The target is the bacterial large ribosomal subunit protein bL21.

Target sequence: MYAIIEVGGKQLLVKEQEVIFTEKIEGNAGEKVEFDKVLLFGDKVGRPYLEKVKVIGEIQKQSKHKKIIVYRHNAKSTHKRKLGHRQPYTRVKILEIKG

Starting antibody Fv: VH: QVQLVESGGGLIQPGGSLRLSCAASGFTISKSFMSWVRQAPGKGLEWVSVILSEDLIYYADSVKGRFTISRDNSKNTLYLQMNSLRAEDTAVYYCARLRFSYLPFDYWGQGTLVTVSS VL: QSALTQPPSASGSPGQSVTISCTGTSSDVELGYGVSWYQQHPGKAPKLMIYEVSERASGVPDRFSGSKSGNTASLTVSGLQAEDEADYYCSSVPQEPITWVFGGGTKLTVL

In silico complex, binder last:
Amino acid sequence: MYAIIEVGGKQLLVKEQEVIFTEKIEGNAGEKVEFDKVLLFGDKVGRPYLEKVKVIGEIQKQSKHKKIIVYRHNAKSTHKRKLGHRQPYTRVKILEIKG
Amino acid sequence: QVQLVESGGGLIQPGGSLRLSCAASGFTISKSFMSWVRQAPGKGLEWVSVILSEDLIYYADSVKGRFTISRDNSKNTLYLQMNSLRAEDTAVYYCARLRFSYLPFDYWGQGTLVTVSS
Amino acid sequence: QSALTQPPSASGSPGQSVTISCTGTSSDVELGYGVSWYQQHPGKAPKLMIYEVSERASGVPDRFSGSKSGNTASLTVSGLQAEDEADYYCSSVPQEPITWVFGGGTKLTVL
């Protein structure tokens, strides 16, 4: 049974026991998180949210995305320069979708 | 018996607009997930858009801002409004229903041909 | 520019088995959720054969089977019959962004 949730302005398709990667959520590894912005669960569709459906996750890790490579081109040189921009994210395991 | 019948295809010049219709029978469109999928002549299938609810609609990047999926529940009909048409939009357009479980396209119409040419 | 890679063609003789693969095209494009397979005869609409990797759609004979290993899903057609000659497409739904993606299609020829 799939659900669609809204986290950090993005919509994610989720299923119990699967891992998702969200924009940073406050908390330590092992702490539970509740996603209350549930747009869809099975055949139930929110207007815009399903208030009686809860998605429970467990924070597994706080991390950063790998470095973003930004190309800079010089007219006399065609070398590429790496710029280190790392966006924080949270790895979450979906424990339960209560509907 | 589930049936989906597309109509509204035809020849249009680039930059033009066209509205496709898909009449559904054997089920209620307002209680279903509906989609448009297209196939350019001699090419593969390409997903265009899906409507899961009036507040939950997704588009392929190639059509965002130009195409609008909608439905008229009183007529049990799905629509695709296509604006700013381009040559690469030339395709057979299929109306399809999604199953709630796992979201496959379980029923398809016969398709309607849209040709965008000068 | 399909997000999923299929071989462009496959062939087998009547009674044999043929397997068609469907693979995510790069490390940034993985085989998503709910792998499904569609059969399309010339001039006809696609028909759902397999969904959720291995589940047969209603009315689909059991000689059609699906499986998945890693980033590759497979459709196997055993006991090949002349009417199995068609184009076959895989499809999946990535977790994010939520889109429906198709493979490029495989033309199955029965020799």

All structures and binding outcomes here are computational predictions, and none comes from an assay.

The first trial is L:Q95Y (H: and L: mark the antibody's heavy and light chains, each numbered sequentially, while target residues have no prefix). Relative to the starting design, our initial baseline, it weakens the predicted association. L:Q95, in CDR-L3, makes a backbone-to-backbone hydrogen bond with target L13 and rests against I20. With tyrosine there, the antibody has no reliable placement on the target. The bulky ring may disturb that backbone pairing, and the glutamine stays.

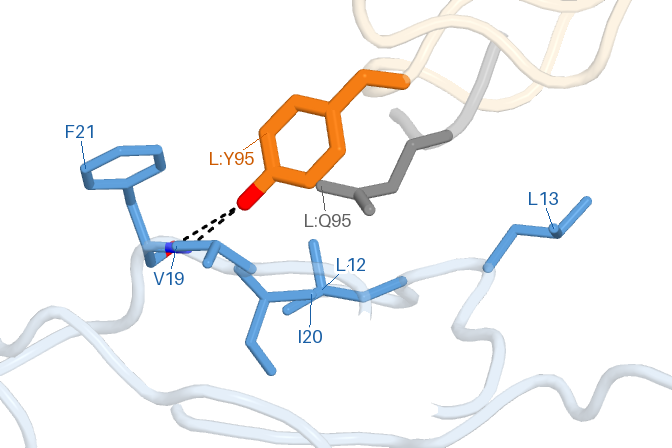
L:Q95Y beside target L12, L13, V19, I20 and F21, with the old side chain in gray, the new one in orange and target residues in blue. Each close-up shows one of several predicted models, with close polar atoms joined by dashes; the description keeps to bonds found in a majority of the models.

With H:D55E and H:L103E, the modeled complex seems more loosely bound. In the baseline, H:D55 in CDR-H2 has no consistent target contact, and H:L103 in CDR-H3 only grazes L13. The variant's binding position is too uncertain to reveal new contacts. A charge near the hydrophobic L13 could be costly, but the two effects can't be separated. Both mutations are dropped.

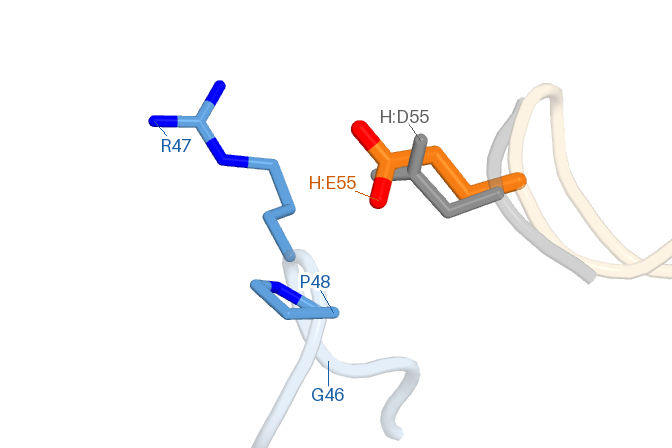
H:D55E with target G46, R47 and P48.

The H:L56F variant shows sharply reduced predicted binding. H:L56, in CDR-H2, nestles against target L39 and L40, and with phenylalanine in its place no convincing complex forms. Both side chains are hydrophobic, so the problem is probably shape: a broad, rigid ring may not fit where a branched leucine does.

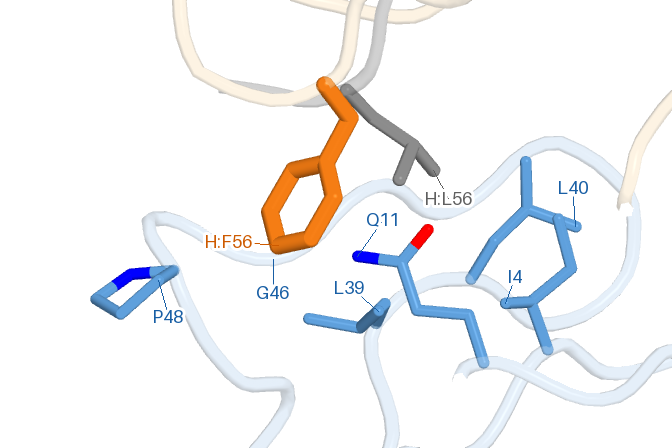
H:L56F laid onto the earlier design's pose, with target residues including I4, Q11, L39 and L40.

When L:P94M and L:T99I are modeled together, the complex is stabilized. Both lie in CDR-L3, where L:P94 just brushes L13 and L:T99 has no lasting contact. Neither replacement holds onto the target. Instead the antibody shifts, bringing L:A3 against Y71 and taking L:Q95 off I20. Replacing a proline may let the loop settle differently, though the local contacts don't explain the gain or assign it to either mutation. Both enter the baseline.

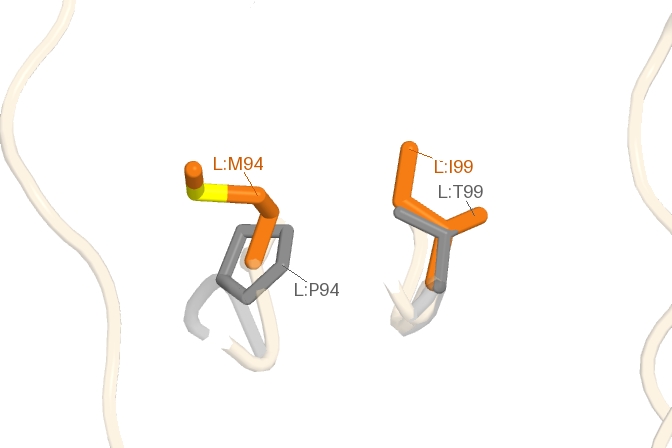
L:P94M and L:T99I, with the old binder laid onto the new pose and no target residue close enough to draw.

Predicted binding after L:Y33N and L:E96R is weaker. In the new baseline, L:Y33 in CDR-L1 lies against Y2, L13 and E18 and hydrogen-bonds to the L13 backbone, whereas the smaller asparagine hardly reaches E18. In CDR-L3, arginine keeps L:E96's contact with L12 but trades a salt bridge to K66 for a hydrogen bond to the F21 backbone.

The antibody also moves. H:Y102 gains a hydrogen bond to K15, but L:G34 and L:E52 lose theirs to Y2, and L:A3 leaves Y71. The lost aromatic packing and polar links plausibly outweigh the gains, and the pair is set aside.

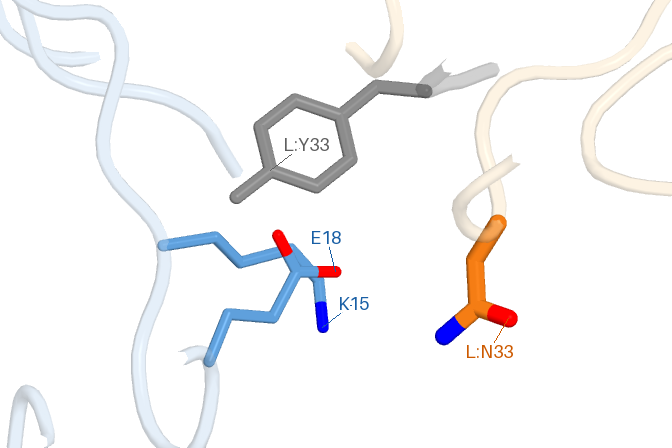
L:Y33N near target K15 and E18, with the old binder laid onto the new pose.

Swap in H:Y58K and L:E52F, and the antibody is predicted to end up a much weaker binder. H:Y58, in CDR-H2, both hydrogen-bonds to Q11 and packs against it, while lysine keeps only the bond. L:E52, in CDR-L2, forms a salt bridge with K15 and a hydrogen bond to Y2. Phenylalanine's side chain can do neither and merely skims K15. As the pose shifts, H:L103 moves from Y2 to L13, L:G34 loses its bond to Y2, and L:A3 parts from Y71. Stripping away the polar partners of Y2 and K15 likely contributes to the damage.

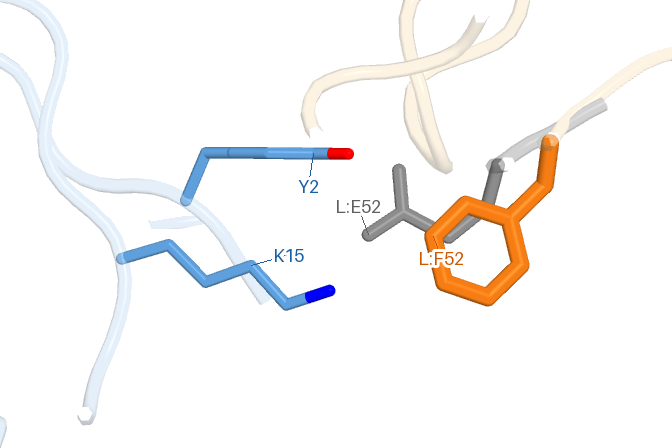
L:E52F with target Y2 and K15.

Relative to the baseline, L:G32L strengthens the predicted association. Neither glycine nor leucine at this CDR-L1 position makes a persistent target contact, but the pose adjusts and the neighbors find partners. L:D28 now leans on K66 and hydrogen-bonds to its backbone, and L:V29 meets F21. In exchange, H:L103 and L:Y33 come off Y2, and L:A3 comes off Y71. Because glycine is unusually flexible, leucine may work indirectly, favoring a loop shape that suits the target. L:G32L is carried forward.

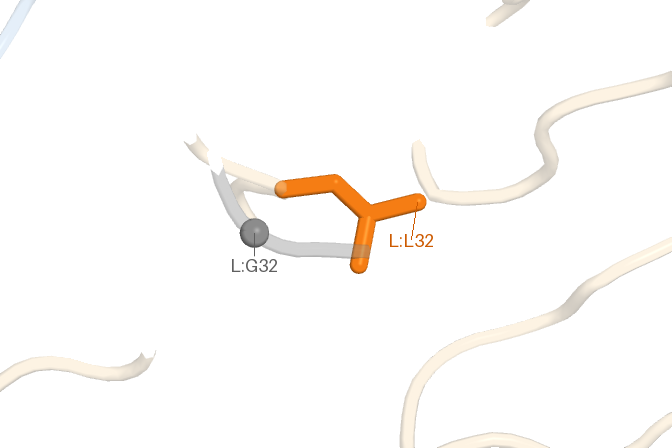
L:G32L, with no target residue near enough to show.

With H:F100I and L:D28G, the computed complex seems more loosely bound. In CDR-H3, isoleucine keeps H:F100's contact with D43 and adds G42. Glycine, however, gives up L:D28's hold on K66, and both L:V29 and L:L31 lose F21. L:Y33 switches its hydrogen bond from the V19 backbone to that of L13 and settles against Y2 and L13. A more flexible CDR-L1 pulling away from F21 is one possible reading, though H:F100I may share the blame. Neither is kept.

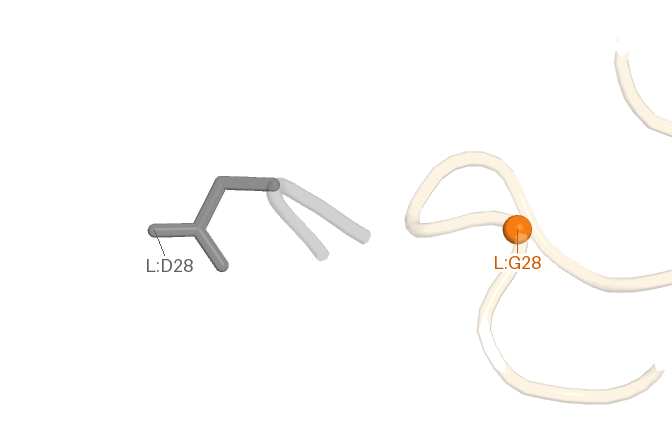
L:D28G, with the old binder laid onto the new pose and no target residue within drawing range.

The variant carrying H:S53W and L:Y33S shows greatly reduced binding in the prediction. Tryptophan contacts V45 just as H:S53 in CDR-H2 does, so its bulk brings no new partner. Serine replaces L:Y33's hydrogen bond to the V19 backbone with one to E18. The antibody shifts, separating H:Y102 from Y2 and L:D28 from K66. Crowding at one site, shorter reach at the other, or both could be responsible.

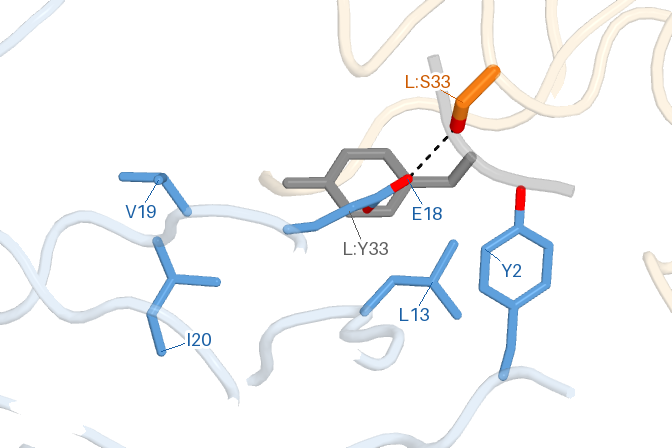
L:Y33S among target Y2, L13, E18, V19 and I20.

When L:I98F is modeled, the complex is strongly destabilized. L:I98, in CDR-L3, tucks in among I4, Q11, L12 and L13, a largely hydrophobic patch on the target's strands. The phenylalanine version can't be placed with confidence. As at H:L56, this suggests a snug site that suits a branched aliphatic side chain and has little room for a ring.

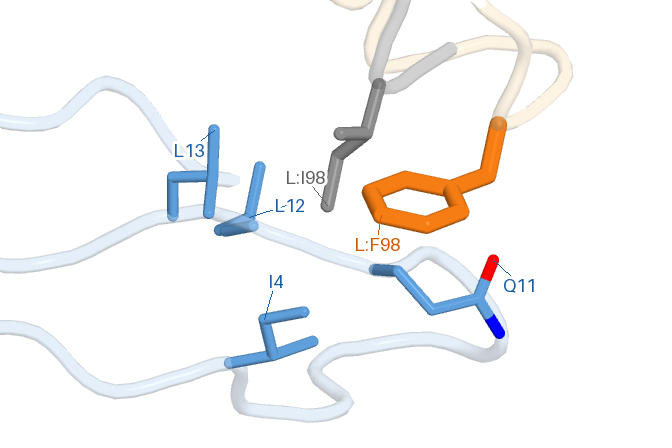
L:I98F with target I4, Q11, L12 and L13.

Binding after H:F33D and L:Y33R is predicted to be far weaker. H:F33, in CDR-H1, sits against L40, and L:Y33 bonds to the V19 backbone. With both aromatics replaced by charged residues, no dependable binding arrangement emerges. Aspartate is a poor chemical partner for a leucine, although its effect can't be untangled from the arginine's.

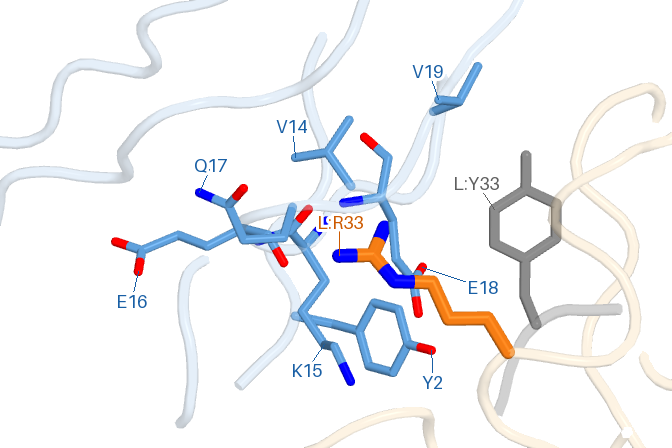
L:Y33R laid onto the earlier design's pose, with target residues including Y2, K15, E18 and V19.

Swap in H:K31S and L:L31I, and the antibody ends up a stronger predicted binder. Neither lysine nor serine at the CDR-H1 site engages the target steadily, and L:I31 covers V19 and F21 just as the leucine does. Elsewhere, L:D28 lets go of K66 and L:E52 loses its hydrogen bond to Y2, so those links appear dispensable. Isoleucine might fit its hydrophobic partners better, but the contacts don't account for the improvement. Both mutations join the baseline.

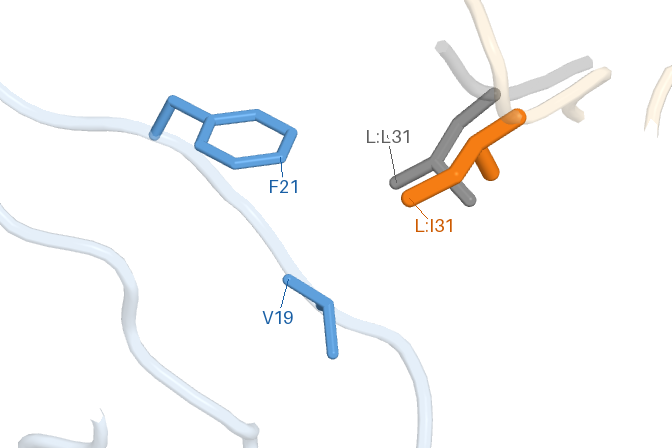
L:L31I next to target V19 and F21.

Relative to this baseline, H:R99N with H:P104A weakens the modeled association. Neither original CDR-H3 residue has a regular target contact. Asparagine adds a hydrogen bond to Q11 and alanine adds nothing, but the antibody now binds in a different pose. The arginine, the proline or both may help shape the loop, a role that a new hydrogen bond need not make up for.

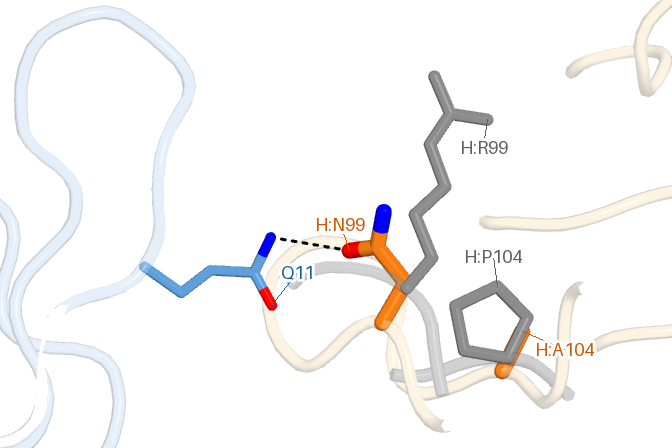
H:R99N and H:P104A with target Q11, the old binder laid onto the new pose.

With H:D55S, the predicted complex seems about as tightly bound as before. Serine, like aspartate, makes no sustained target contact, so the negative charge seems to matter little. That tolerance hints that H:L103E is the more harmful half of its earlier pairing with H:D55E, without proving it. The baseline keeps H:D55.

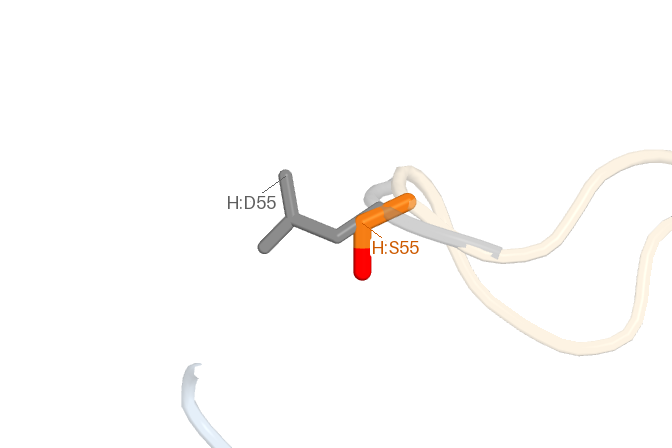
H:D55S, with no target residue close enough to appear.

The H:F100Y and L:Q95M variant shows reduced predicted binding. Tyrosine retains the D43 contact and also reaches G42. In the current baseline, L:Q95 lies against L12 and L13 and hydrogen-bonds to the L13 backbone. Methionine bonds to L13 through its own backbone but packs against I20 instead, and L:I31 loses F21. The lost light-chain packing may explain the decline, though neither mutation is tested alone. Both are discarded.

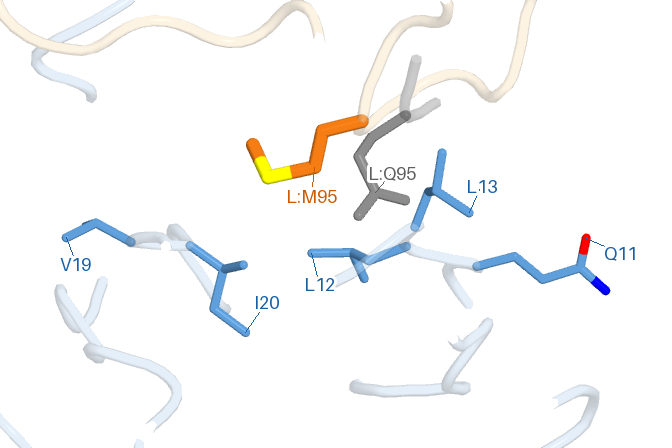
L:Q95M with target Q11, L12, L13, V19 and I20.

When L:E52D and L:Q95T are modeled, the complex is destabilized. The shorter aspartate keeps the K15 salt bridge and no longer sits close to the like-charged E18, which in principle should help. Threonine makes a backbone hydrogen bond with L13 but lacks glutamine's packing against L12 and L13. As with methionine, backbone pairing may be only part of what this position needs, although the aspartate could carry its own cost.

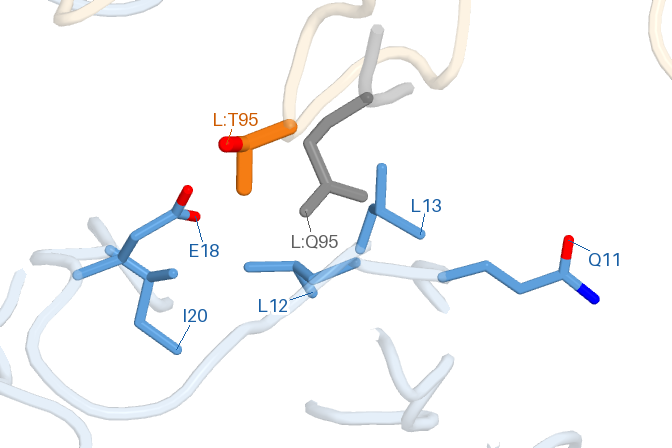
L:Q95T with target Q11, L12, L13, E18 and I20.

Computed binding after H:L56M and H:F100Y is much weaker. Methionine keeps L39 and L40 and adds I4, while tyrosine again adds G42 to D43. Elsewhere, though, H:S53 loses V45, L:I31 loses F21 and L:Q95 loses L12. Accommodating the new side chains may loosen the fit across both chains, so extra contacts at a mutated site can be misleading. The baseline stands.

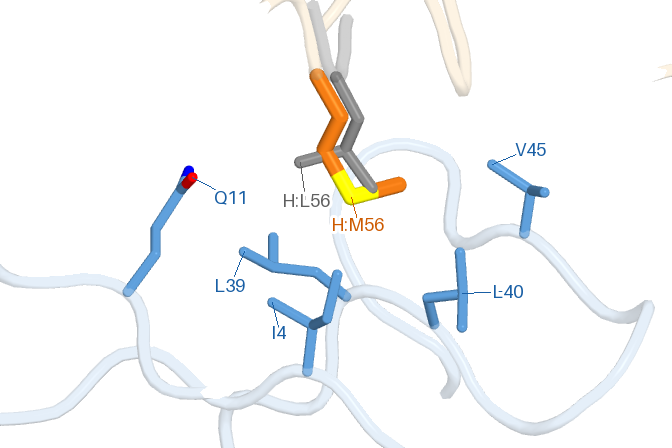
H:L56M with target I4, Q11, L39, L40 and V45.

The best design carries H:K31S, L:L31I, L:G32L, L:P94M and L:T99I. It is predicted to bind far better than the start, with a confidently modeled interface.

Final sequence: VH: QVQLVESGGGLIQPGGSLRLSCAASGFTISSSFMSWVRQAPGKGLEWVSVILSEDLIYYADSVKGRFTISRDNSKNTLYLQMNSLRAEDTAVYYCARLRFSYLPFDYWGQGTLVTVSS VL: QSALTQPPSASGSPGQSVTISCTGTSSDVEILYGVSWYQQHPGKAPKLMIYEVSERASGVPDRFSGSKSGNTASLTVSGLQAEDEADYYCSSVMQEPIIWVFGGGTKLTVL

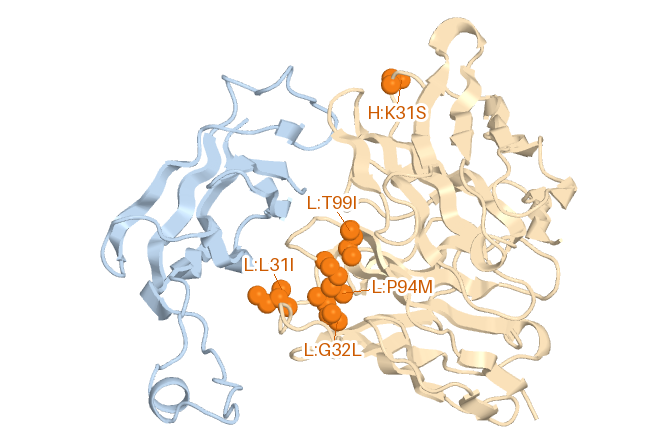
The whole final complex, with the target in pale blue, the binder in pale orange and side chains that differ from the start as orange spheres.

For bL21, the predictions favor closely fitted hydrophobic side chains on the target's strands: L:I98 against I4 and Q11 through L13, L:V93 against L13, and L:I31 against V19 and F21. On the heavy chain, H:F33, H:L52 and H:L56 gather around L40, with the small H:S53 beside V45. Aromatics fill out the interface, with H:Y58 at Q11, H:F100 at D43, H:Y102 at Y2 and K15, and L:Y33 at E18 and the V19 backbone.

The favored polar pattern places acidic L:E52 and L:E96 opposite K15 and K10, bonds the L:G34 backbone to Y2, and keeps L:Q95 to both pack and hydrogen-bond at L13. The predicted gains come mostly from loop positions with little or no direct contact, which makes the surroundings of the interface a promising place to explore.

The predictions argue most directly against aromatic rings in place of H:L56, L:I98 or L:Q95. With less certainty, since these mutations come in pairs, they also disfavor putting charges beside the target's leucines, replacing L:Y33, or removing the acid that faces K15.